# Antibody variants against a Nocardia recombinase family protein

The target is a recombinase family protein from Nocardia: MSTRPIALGYLRRDVSGVSQVWDETQIRSLAKRFGYELAKTVTFGPDTAERMAKLVAAVRRAAAEAVFVPNVEHFDGGRVPAELVRLCDVTTISPEYTHARWAIPLGGPAPEPG

The starting Fv, with heavy (HC) and light (LC) chains each numbered sequentially: VH: QVQLQESGPGLVKPSETLSLTCTVSGFSINPGHWHWVRQAPGKGLEWLGVINNGGNTTYNTPFTSRLTISVDTSKNQFSLKLSSVTAADTAVYYCARGISGSFYHWGQGTLVTVSS VL: EIVLTQSPDFQSVTPKEKVTITCRASQSIIDALHWYQQKPDQSPKLLIKHATRLHSGIPSRFSGSGSGTDFTLTINSLEAEDAATYYCQQSEYGPVTFGQGTKLEIK

A model of the two together, with the target as the first chain:
Amino acid sequence: MSTRPIALGYLRRDVSGVSQVWDETQIRSLAKRFGYELAKTVTFGPDTAERMAKLVAAVRRAAAEAVFVPNVEHFDGGRVPAELVRLCDVTTISPEYTHARWAIPLGGPAPEPG
Amino acid sequence: QVQLQESGPGLVKPSETLSLTCTVSGFSINPGHWHWVRQAPGKGLEWLGVINNGGNTTYNTPFTSRLTISVDTSKNQFSLKLSSVTAADTAVYYCARGISGSFYHWGQGTLVTVSS
Amino acid sequence: EIVLTQSPDFQSVTPKEKVTITCRASQSIIDALHWYQQKPDQSPKLLIKHATRLHSGIPSRFSGSGSGTDFTLTINSLEAEDAATYYCQQSEYGPVTFGQGTKLEIK
């Protein structure tokens, strides 16, 4: 039995705003087109504490190989968190782009934990 | 239903450029990370390099001066060019899809022989 | 770059026996170690990802263990179809590297 890699979707409801249903639809569409099984989309509100720690826990629990997100504005600071990309690929919908787990520069020293 | 398929000439003369194309079917090449790996006859696997859909590449150190990997999103293909080949470049060449550091999908492989 | 050293290079084994193959990394790669099976004239096939996770569709007799520098692939009850060459591969640090391979044959 061959199955697709597992993915989670992720979005902040306050960043998606009125586009949340569209963003969820685009996550499902890209995950399907790119050959992933989307287990669920995790959504957080503006008052959700420790959003990244919760997302990391969900990734580990689902054994997800990727997180799909509408764009990097859904992350604090507008960039993919290092602790997330150490665990899985992070794929944006706009632009369609994958930040790969293995993309550490060749020949460089190991990055410091945390 | 997902398939990667290498294509290109199986015989290349020394000093010329080896050129291969990987055609991806069953899902979109964008926004993935696409690798070339080779295996000399009777030898182990050697990673050559990777390209993402933004055109960013990373090449294994011995190949940085000779290797070009490119992507054509409109054809759902990515390609390898290895210049100035010698007999040491004779190998089976594989294209592969990288997912979170491992290679989920591999092409069937194509033997390229470098010979006069 | 990270050197992966597999042991043994070659093993002749009897069906139904337990087989253990090791992979040692030259420095810690945490859990970014993956195992592949390659039969003659075939492409590699992913068996184990992230040291311990069985890839979908792979028989449960295969398992992986280890972290840091020492990793093990185990075949708990060898089948004749498991005769192949096995490779480990790391993805923690560029360049991506493979072990030299372990060839298993059936007695």

The structures, and every verdict on whether a substitution strengthens, weakens or maintains binding, come from computation rather than measurement.

## Step 1: HC N30Y/P31F/H33M and LC H50E

With HC N30Y/P31F/H33M and LC H50E, the Fv is predicted to bind much more weakly than the starting design, which remains the baseline. The variant cannot be placed reliably, so we can only reason from the old contacts. HC P31 sits against target L30, F34, E96 and Y97, while HC N30 and H33 hydrogen-bond to target E96 and the T98 backbone, respectively. LC H50 bonds to both target E65 and R101, and a glutamate there may repel E65.

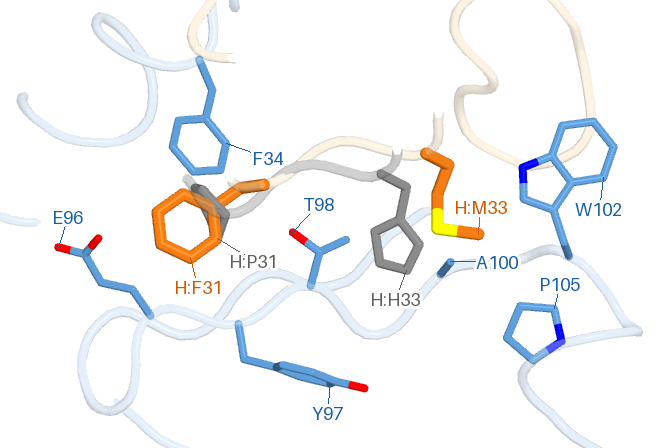
HC P31F/H33M near target F34, E96, Y97 and T98, with old side chains in gray, new ones in orange and target residues in blue. Dashes in these pictures mark polar contacts in a single prediction; the text follows the consensus of the predictions, so the two can differ.

## Step 2: HC N53V/S100K

HC N53V/S100K gives a far poorer predicted binder, with no trustworthy pose. In the baseline, HC N53 hydrogen-bonds to the target E96 backbone, which a valine side chain cannot do. HC S100 lies among target E65, D89 and R101 and bonds to each. Lysine might seem suited to the acids, but it may be too long for this spot.

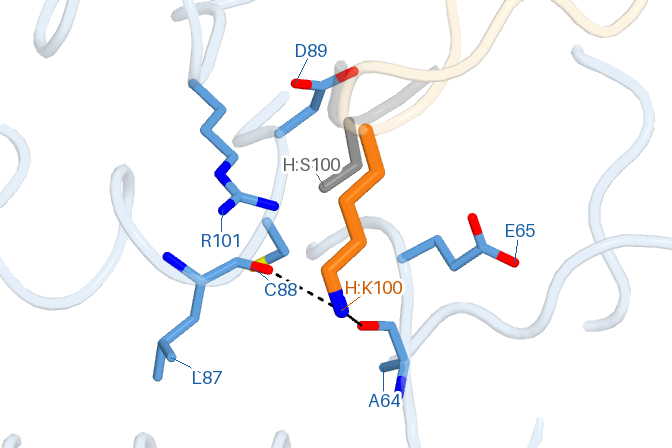
HC S100K with target E65, D89 and R101.

## Step 3: LC E92I

LC E92I is predicted to bind more tightly and becomes the baseline. This CDR-L3 position is peripheral: the glutamate grazes target R86 and I104, and the isoleucine just reaches target W102. A nonpolar side chain may be more comfortable beside the tryptophan, although such light contacts hardly account for the gain.

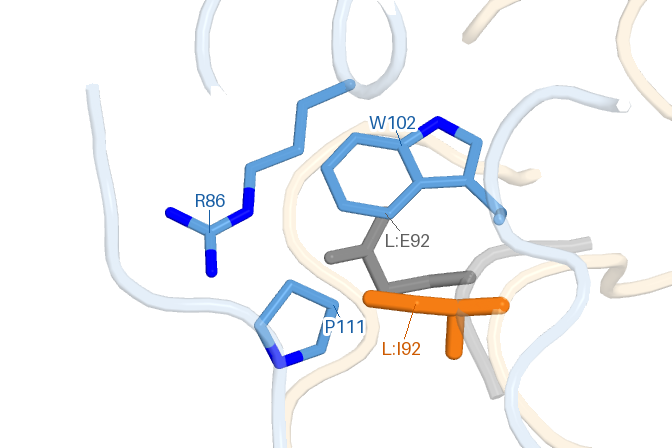
LC E92I with target R86, W102 and P111.

## Step 4: HC G32N

HC G32N makes a poorer predicted binder and is set aside. The CDR-H1 glycine lightly contacts target F34 and T98, whereas the asparagine only brushes F34. A few contacts appear elsewhere, including HC S28 against target F34, so the loss has no obvious source. Perhaps, in this setting, the amide takes up room without finding a hydrogen-bond partner on the target.

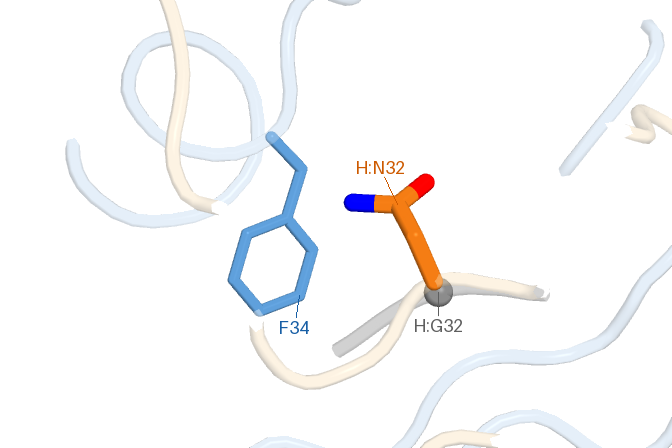
HC G32N beside target F34.

## Step 5: HC S28T and LC H55Q

HC S28T with LC H55Q leaves predicted binding about the same, and the baseline stands. The threonine keeps the main-chain hydrogen bond to target R33, while its packing moves from R33 to F34. LC position 55 skims target T3 either way. The tolerance makes sense if HC position 28 contributes mostly through its backbone.

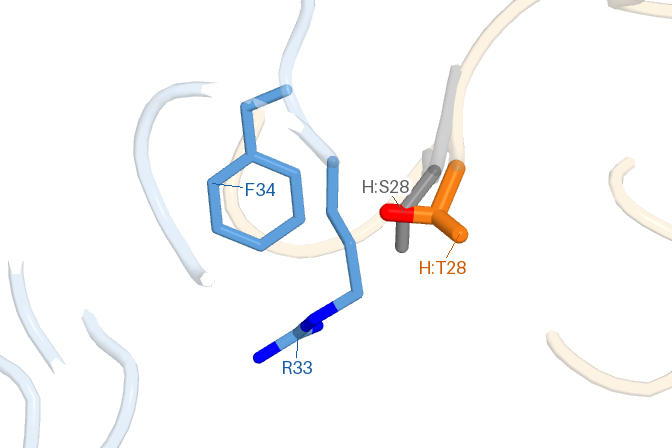
HC S28T with target R33 and F34.

## Step 6: HC N56L and LC H55T

The pair HC N56L and LC H55T is predicted to bind much more weakly and is dropped. In CDR-H2, leucine gives up the asparagine's faint contact with target Y97. In CDR-L2, threonine actually rests against target T3 more fully than histidine does. These small differences do not explain so large a loss.

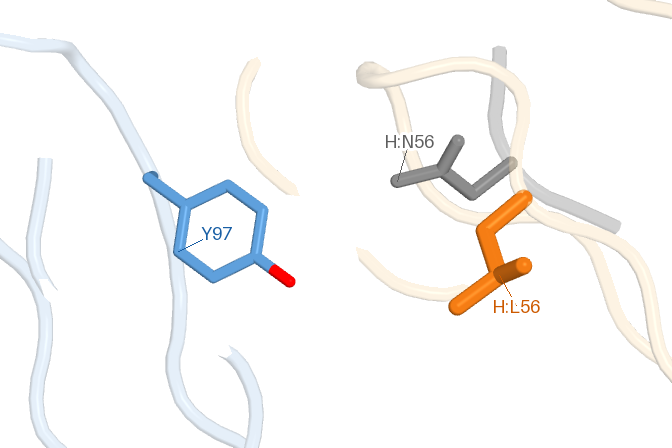
HC N56L near target Y97.

## Step 7: HC P31L/R97K and LC S91I/I92F

Combining HC P31L/R97K with LC S91I/I92F yields a poorer predicted binder, which is not kept. Of the proline's partners, target L30, F34, E96 and Y97, leucine retains only F34. Lysine loses the bond from HC R97 to the target F34 backbone, the pose shifts, and HC S28 lets go of target R33. LC I91 now meets target R101 and W102, and LC F92 meets target R86, but that apparently cannot replace the heavy chain's hold on the target helix.

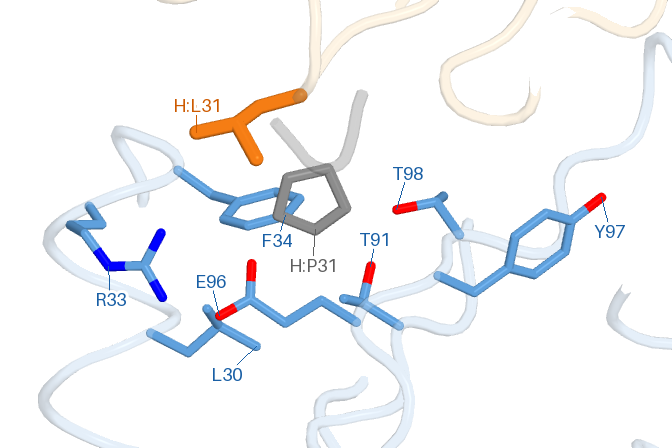
HC P31L with target L30, F34, E96 and Y97.

## Step 8: HC P31A/R97V/S100D and LC P95L

HC P31A/R97V/S100D with LC P95L is predicted to bind far more weakly, so the baseline is unchanged. No dependable pose emerges. Alanine would offer less packing surface than HC P31, valine cannot reproduce the HC R97 bond to the target F34 backbone, and aspartate would lie near target E65 and D89. LC P95 has no consistent target contact to lose, though it may shape its loop. Any of these could contribute.

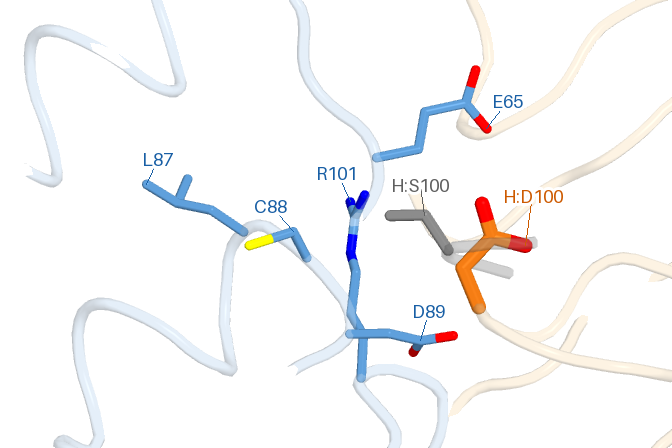
HC S100D near target E65, D89 and R101.

## Step 9: HC S100D and LC I92L/Y93F/G94I

HC S100D with LC I92L/Y93F/G94I is a much poorer predicted binder and is discarded. The aspartate forms a salt bridge with target R101, but also brings negative charge close to target E65 and D89. Meanwhile, target E65 loses its packing with HC I99 and its hydrogen bond to LC H50. The substituted LC positions make little contact before or after, so repulsion at HC position 100 is the likeliest cause, though it is not isolated.

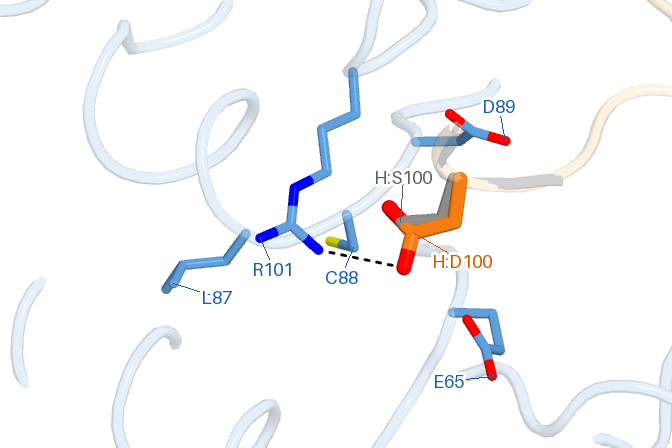
HC S100D among target E65, L87, C88, D89 and R101.

## Step 10: HC F27K/G32L/N53Y and LC P95W

The variant HC F27K/G32L/N53Y plus LC P95W is predicted to bind more weakly and is not carried forward. Lysine still lies against target F34 and G35, as the phenylalanine does. HC Y53 loosens the asparagine's packing with target Y97, while HC L32 and LC W95 only graze target Y36 and W102, respectively. HC P31 also loses contact with target E96 and Y97, suggesting that the added bulk unseats CDR-H1.

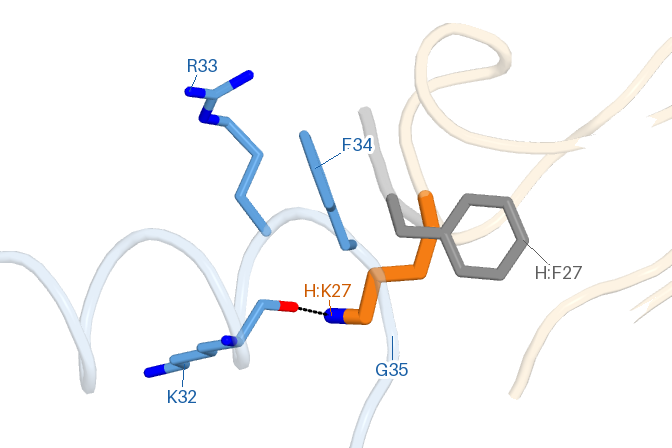
HC F27K with target K32, R33, F34 and G35.

## Step 11: HC Y104R and LC Y93R

HC Y104R with LC Y93R gives a poorer predicted binder, leaving the baseline in place. HC Y104 lies against target P5 and E65 and hydrogen-bonds to the latter. Arginine keeps the P5 contact and forms a salt bridge with E65, yet HC S100 and LC H50 both lose their bonds to that glutamate. The new ion pair may therefore disturb an existing network. LC R93 adds only a glancing contact with target A103.

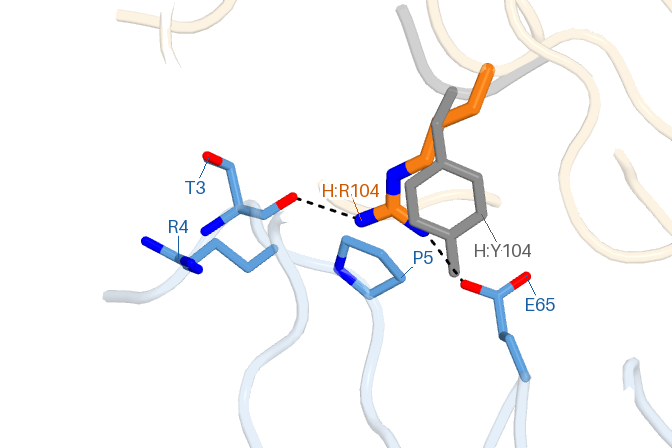
HC Y104R with target T3, P5 and E65.

## Step 12: HC P31R/S100E

HC P31R/S100E is predicted to bind much more weakly and is rejected. Its pose is too uncertain to interpret. Judging from the baseline, arginine would put a long, charged side chain where proline nestles against target L30, F34 and Y97. Glutamate would add both length and negative charge beside target E65 and D89.

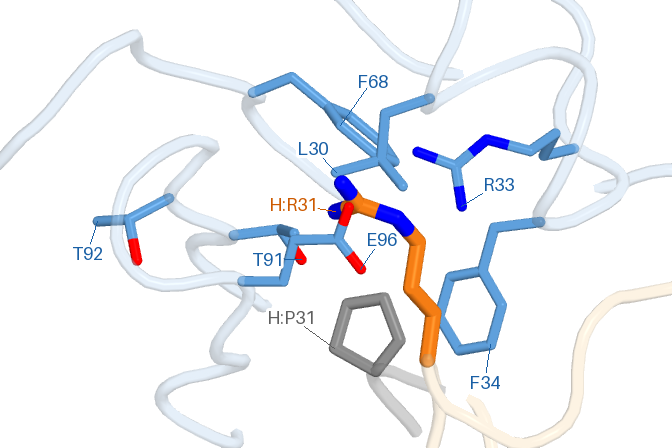
HC P31R, overlaid on the baseline pose, near target L30, F34, T91 and E96.

## Step 13: LC A32Q

LC A32Q is a poorer predicted binder, so the alanine stays. That CDR-L1 residue has no persistent target contact, and glutamine reaches only the edges of target R86 and R101. Nearby, LC R53 ends up close to target R101, placing positive charges together. The longer side chain may thus cost something indirectly while adding little itself.

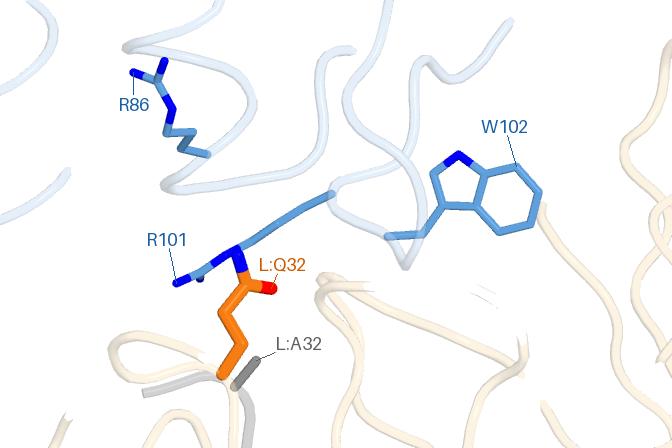
LC A32Q with target R86, R101 and W102.

## Step 14: HC N30G and LC G94Y

HC N30G with LC G94Y makes a better predicted binder, and both join LC E92I in the baseline. Where LC G94 scarcely reaches target I104, the tyrosine forms a main-chain hydrogen bond with it and lies against target A103. HC N30 has only marginal contacts going into this step, so glycine sacrifices little. The firmer hold on the target's C-terminal loop is a plausible reason for the gain, but neither substitution is tested alone.

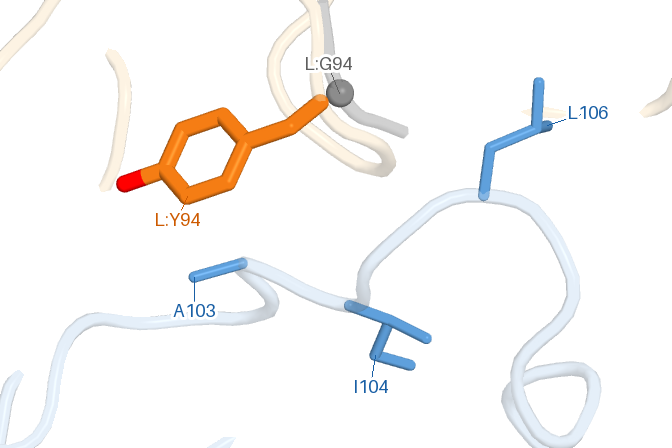
LC G94Y with target A103, I104 and L106.

## Step 15: HC F27S/N56Q and LC K49V/R53K

HC F27S/N56Q with LC K49V/R53K is predicted to bind more weakly than the new baseline and is dropped. Valine removes the salt bridge from framework residue LC K49 to target E65, whereas LC K53 preserves the arginine's bridge to the same acid. HC S27 keeps contact with target F34 but loses G35, and HC position 56 stays at the fringe of target Y97. The missing ion pair and reduced packing are reasonable suspects.

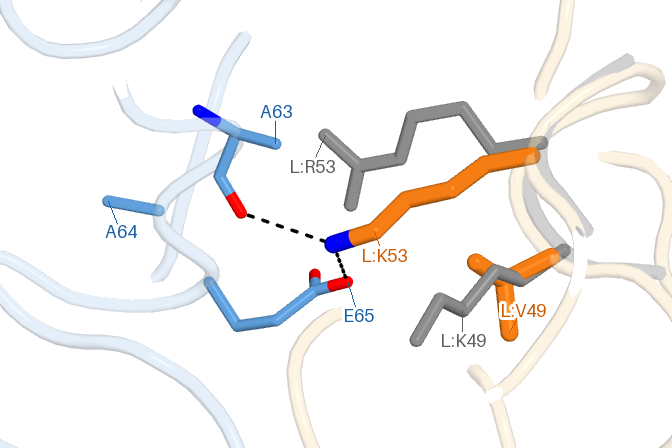
LC K49V/R53K with target A63, A64 and E65.

## Step 16: HC N52I and LC I30M

HC N52I with LC I30M is predicted to bind about as tightly as the baseline, which is retained. Isoleucine forfeits the HC N52 hydrogen bond to target Y97. Methionine maintains packing with target W102 and trades target P111 for E112 and P113. The changes may offset each other, or each may matter little.

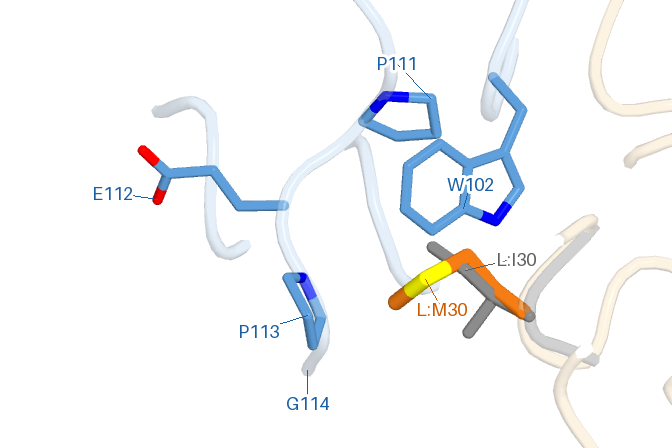
LC I30M with target W102, P111, E112 and P113.

## Step 17: HC G32N/G54L and LC Y93S/V96L

HC G32N/G54L with LC Y93S/V96L is predicted to bind more tightly and is adopted. Neither glycine holds a steady contact, but HC N32 now hydrogen-bonds to target Y36 and the F34 backbone, and HC L54 lies against target Y97 and P111. LC S93 gives up the tyrosine's packing with target I104 and P111, while LC position 96 stays off the interface. HC H33 leaves target T98 and A100 to join HC V50 and N52 around target L106.

HC G32N alone lowers predicted binding in step 4, where it lacks these bonds, so its value may depend on its surroundings. No single substitution can take the credit here.

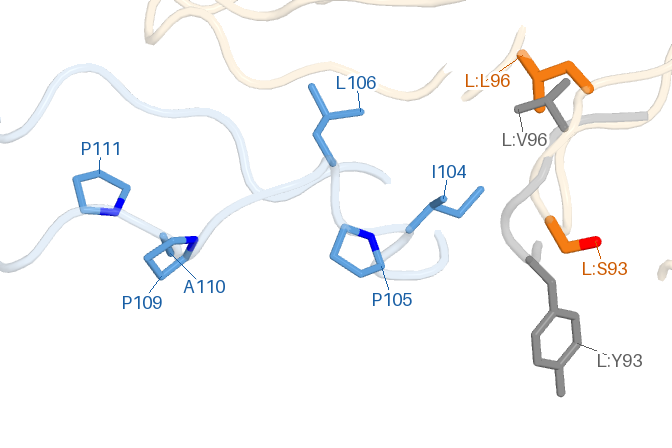
LC Y93S/V96L with target I104, L106 and P111.

## The final design

The step 17 variant is the best overall and is predicted to bind far more tightly than the start, with a confidently modelled interface. It carries HC N30G/G32N/G54L and LC E92I/Y93S/G94Y/V96L.

Its sequence is: VH: QVQLQESGPGLVKPSETLSLTCTVSGFSIGPNHWHWVRQAPGKGLEWLGVINNLGNTTYNTPFTSRLTISVDTSKNQFSLKLSSVTAADTAVYYCARGISGSFYHWGQGTLVTVSS VL: EIVLTQSPDFQSVTPKEKVTITCRASQSIIDALHWYQQKPDQSPKLLIKHATRLHSGIPSRFSGSGSGTDFTLTINSLEAEDAATYYCQQSISYPLTFGQGTKLEIK

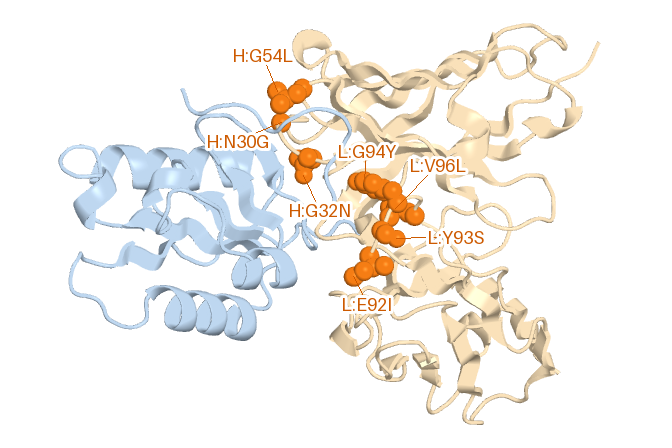
The whole final complex, with the target in pale blue, the binder in pale orange and side chains that differ from the start as orange spheres.

## What this target wants from a binder

The predictions favor an intact polar network around target E65, D89 and R101. That means a small, neutral serine at HC position 100, hydrogen bonds from HC Y104 and LC H50, positive charges at LC positions 49 and 53 facing target E65, and LC D31 paired with target R101.

Around target F34, they favor compact HC P31, aromatic HC F27, and bonds to the target backbone from HC R97 and the main chain of HC position 28. Along target W102 to P111, they favor nonpolar or aromatic surface, as supplied by LC I30, I92 and Y94 and by HC L54.

They argue against charge at HC position 100, replacement of HC P31 or R97, and glutamine at LC position 32, although only the last is tested alone. Above all, a new salt bridge or packing contact is not expected to help if it disturbs the bonds already made around target E65 and F34.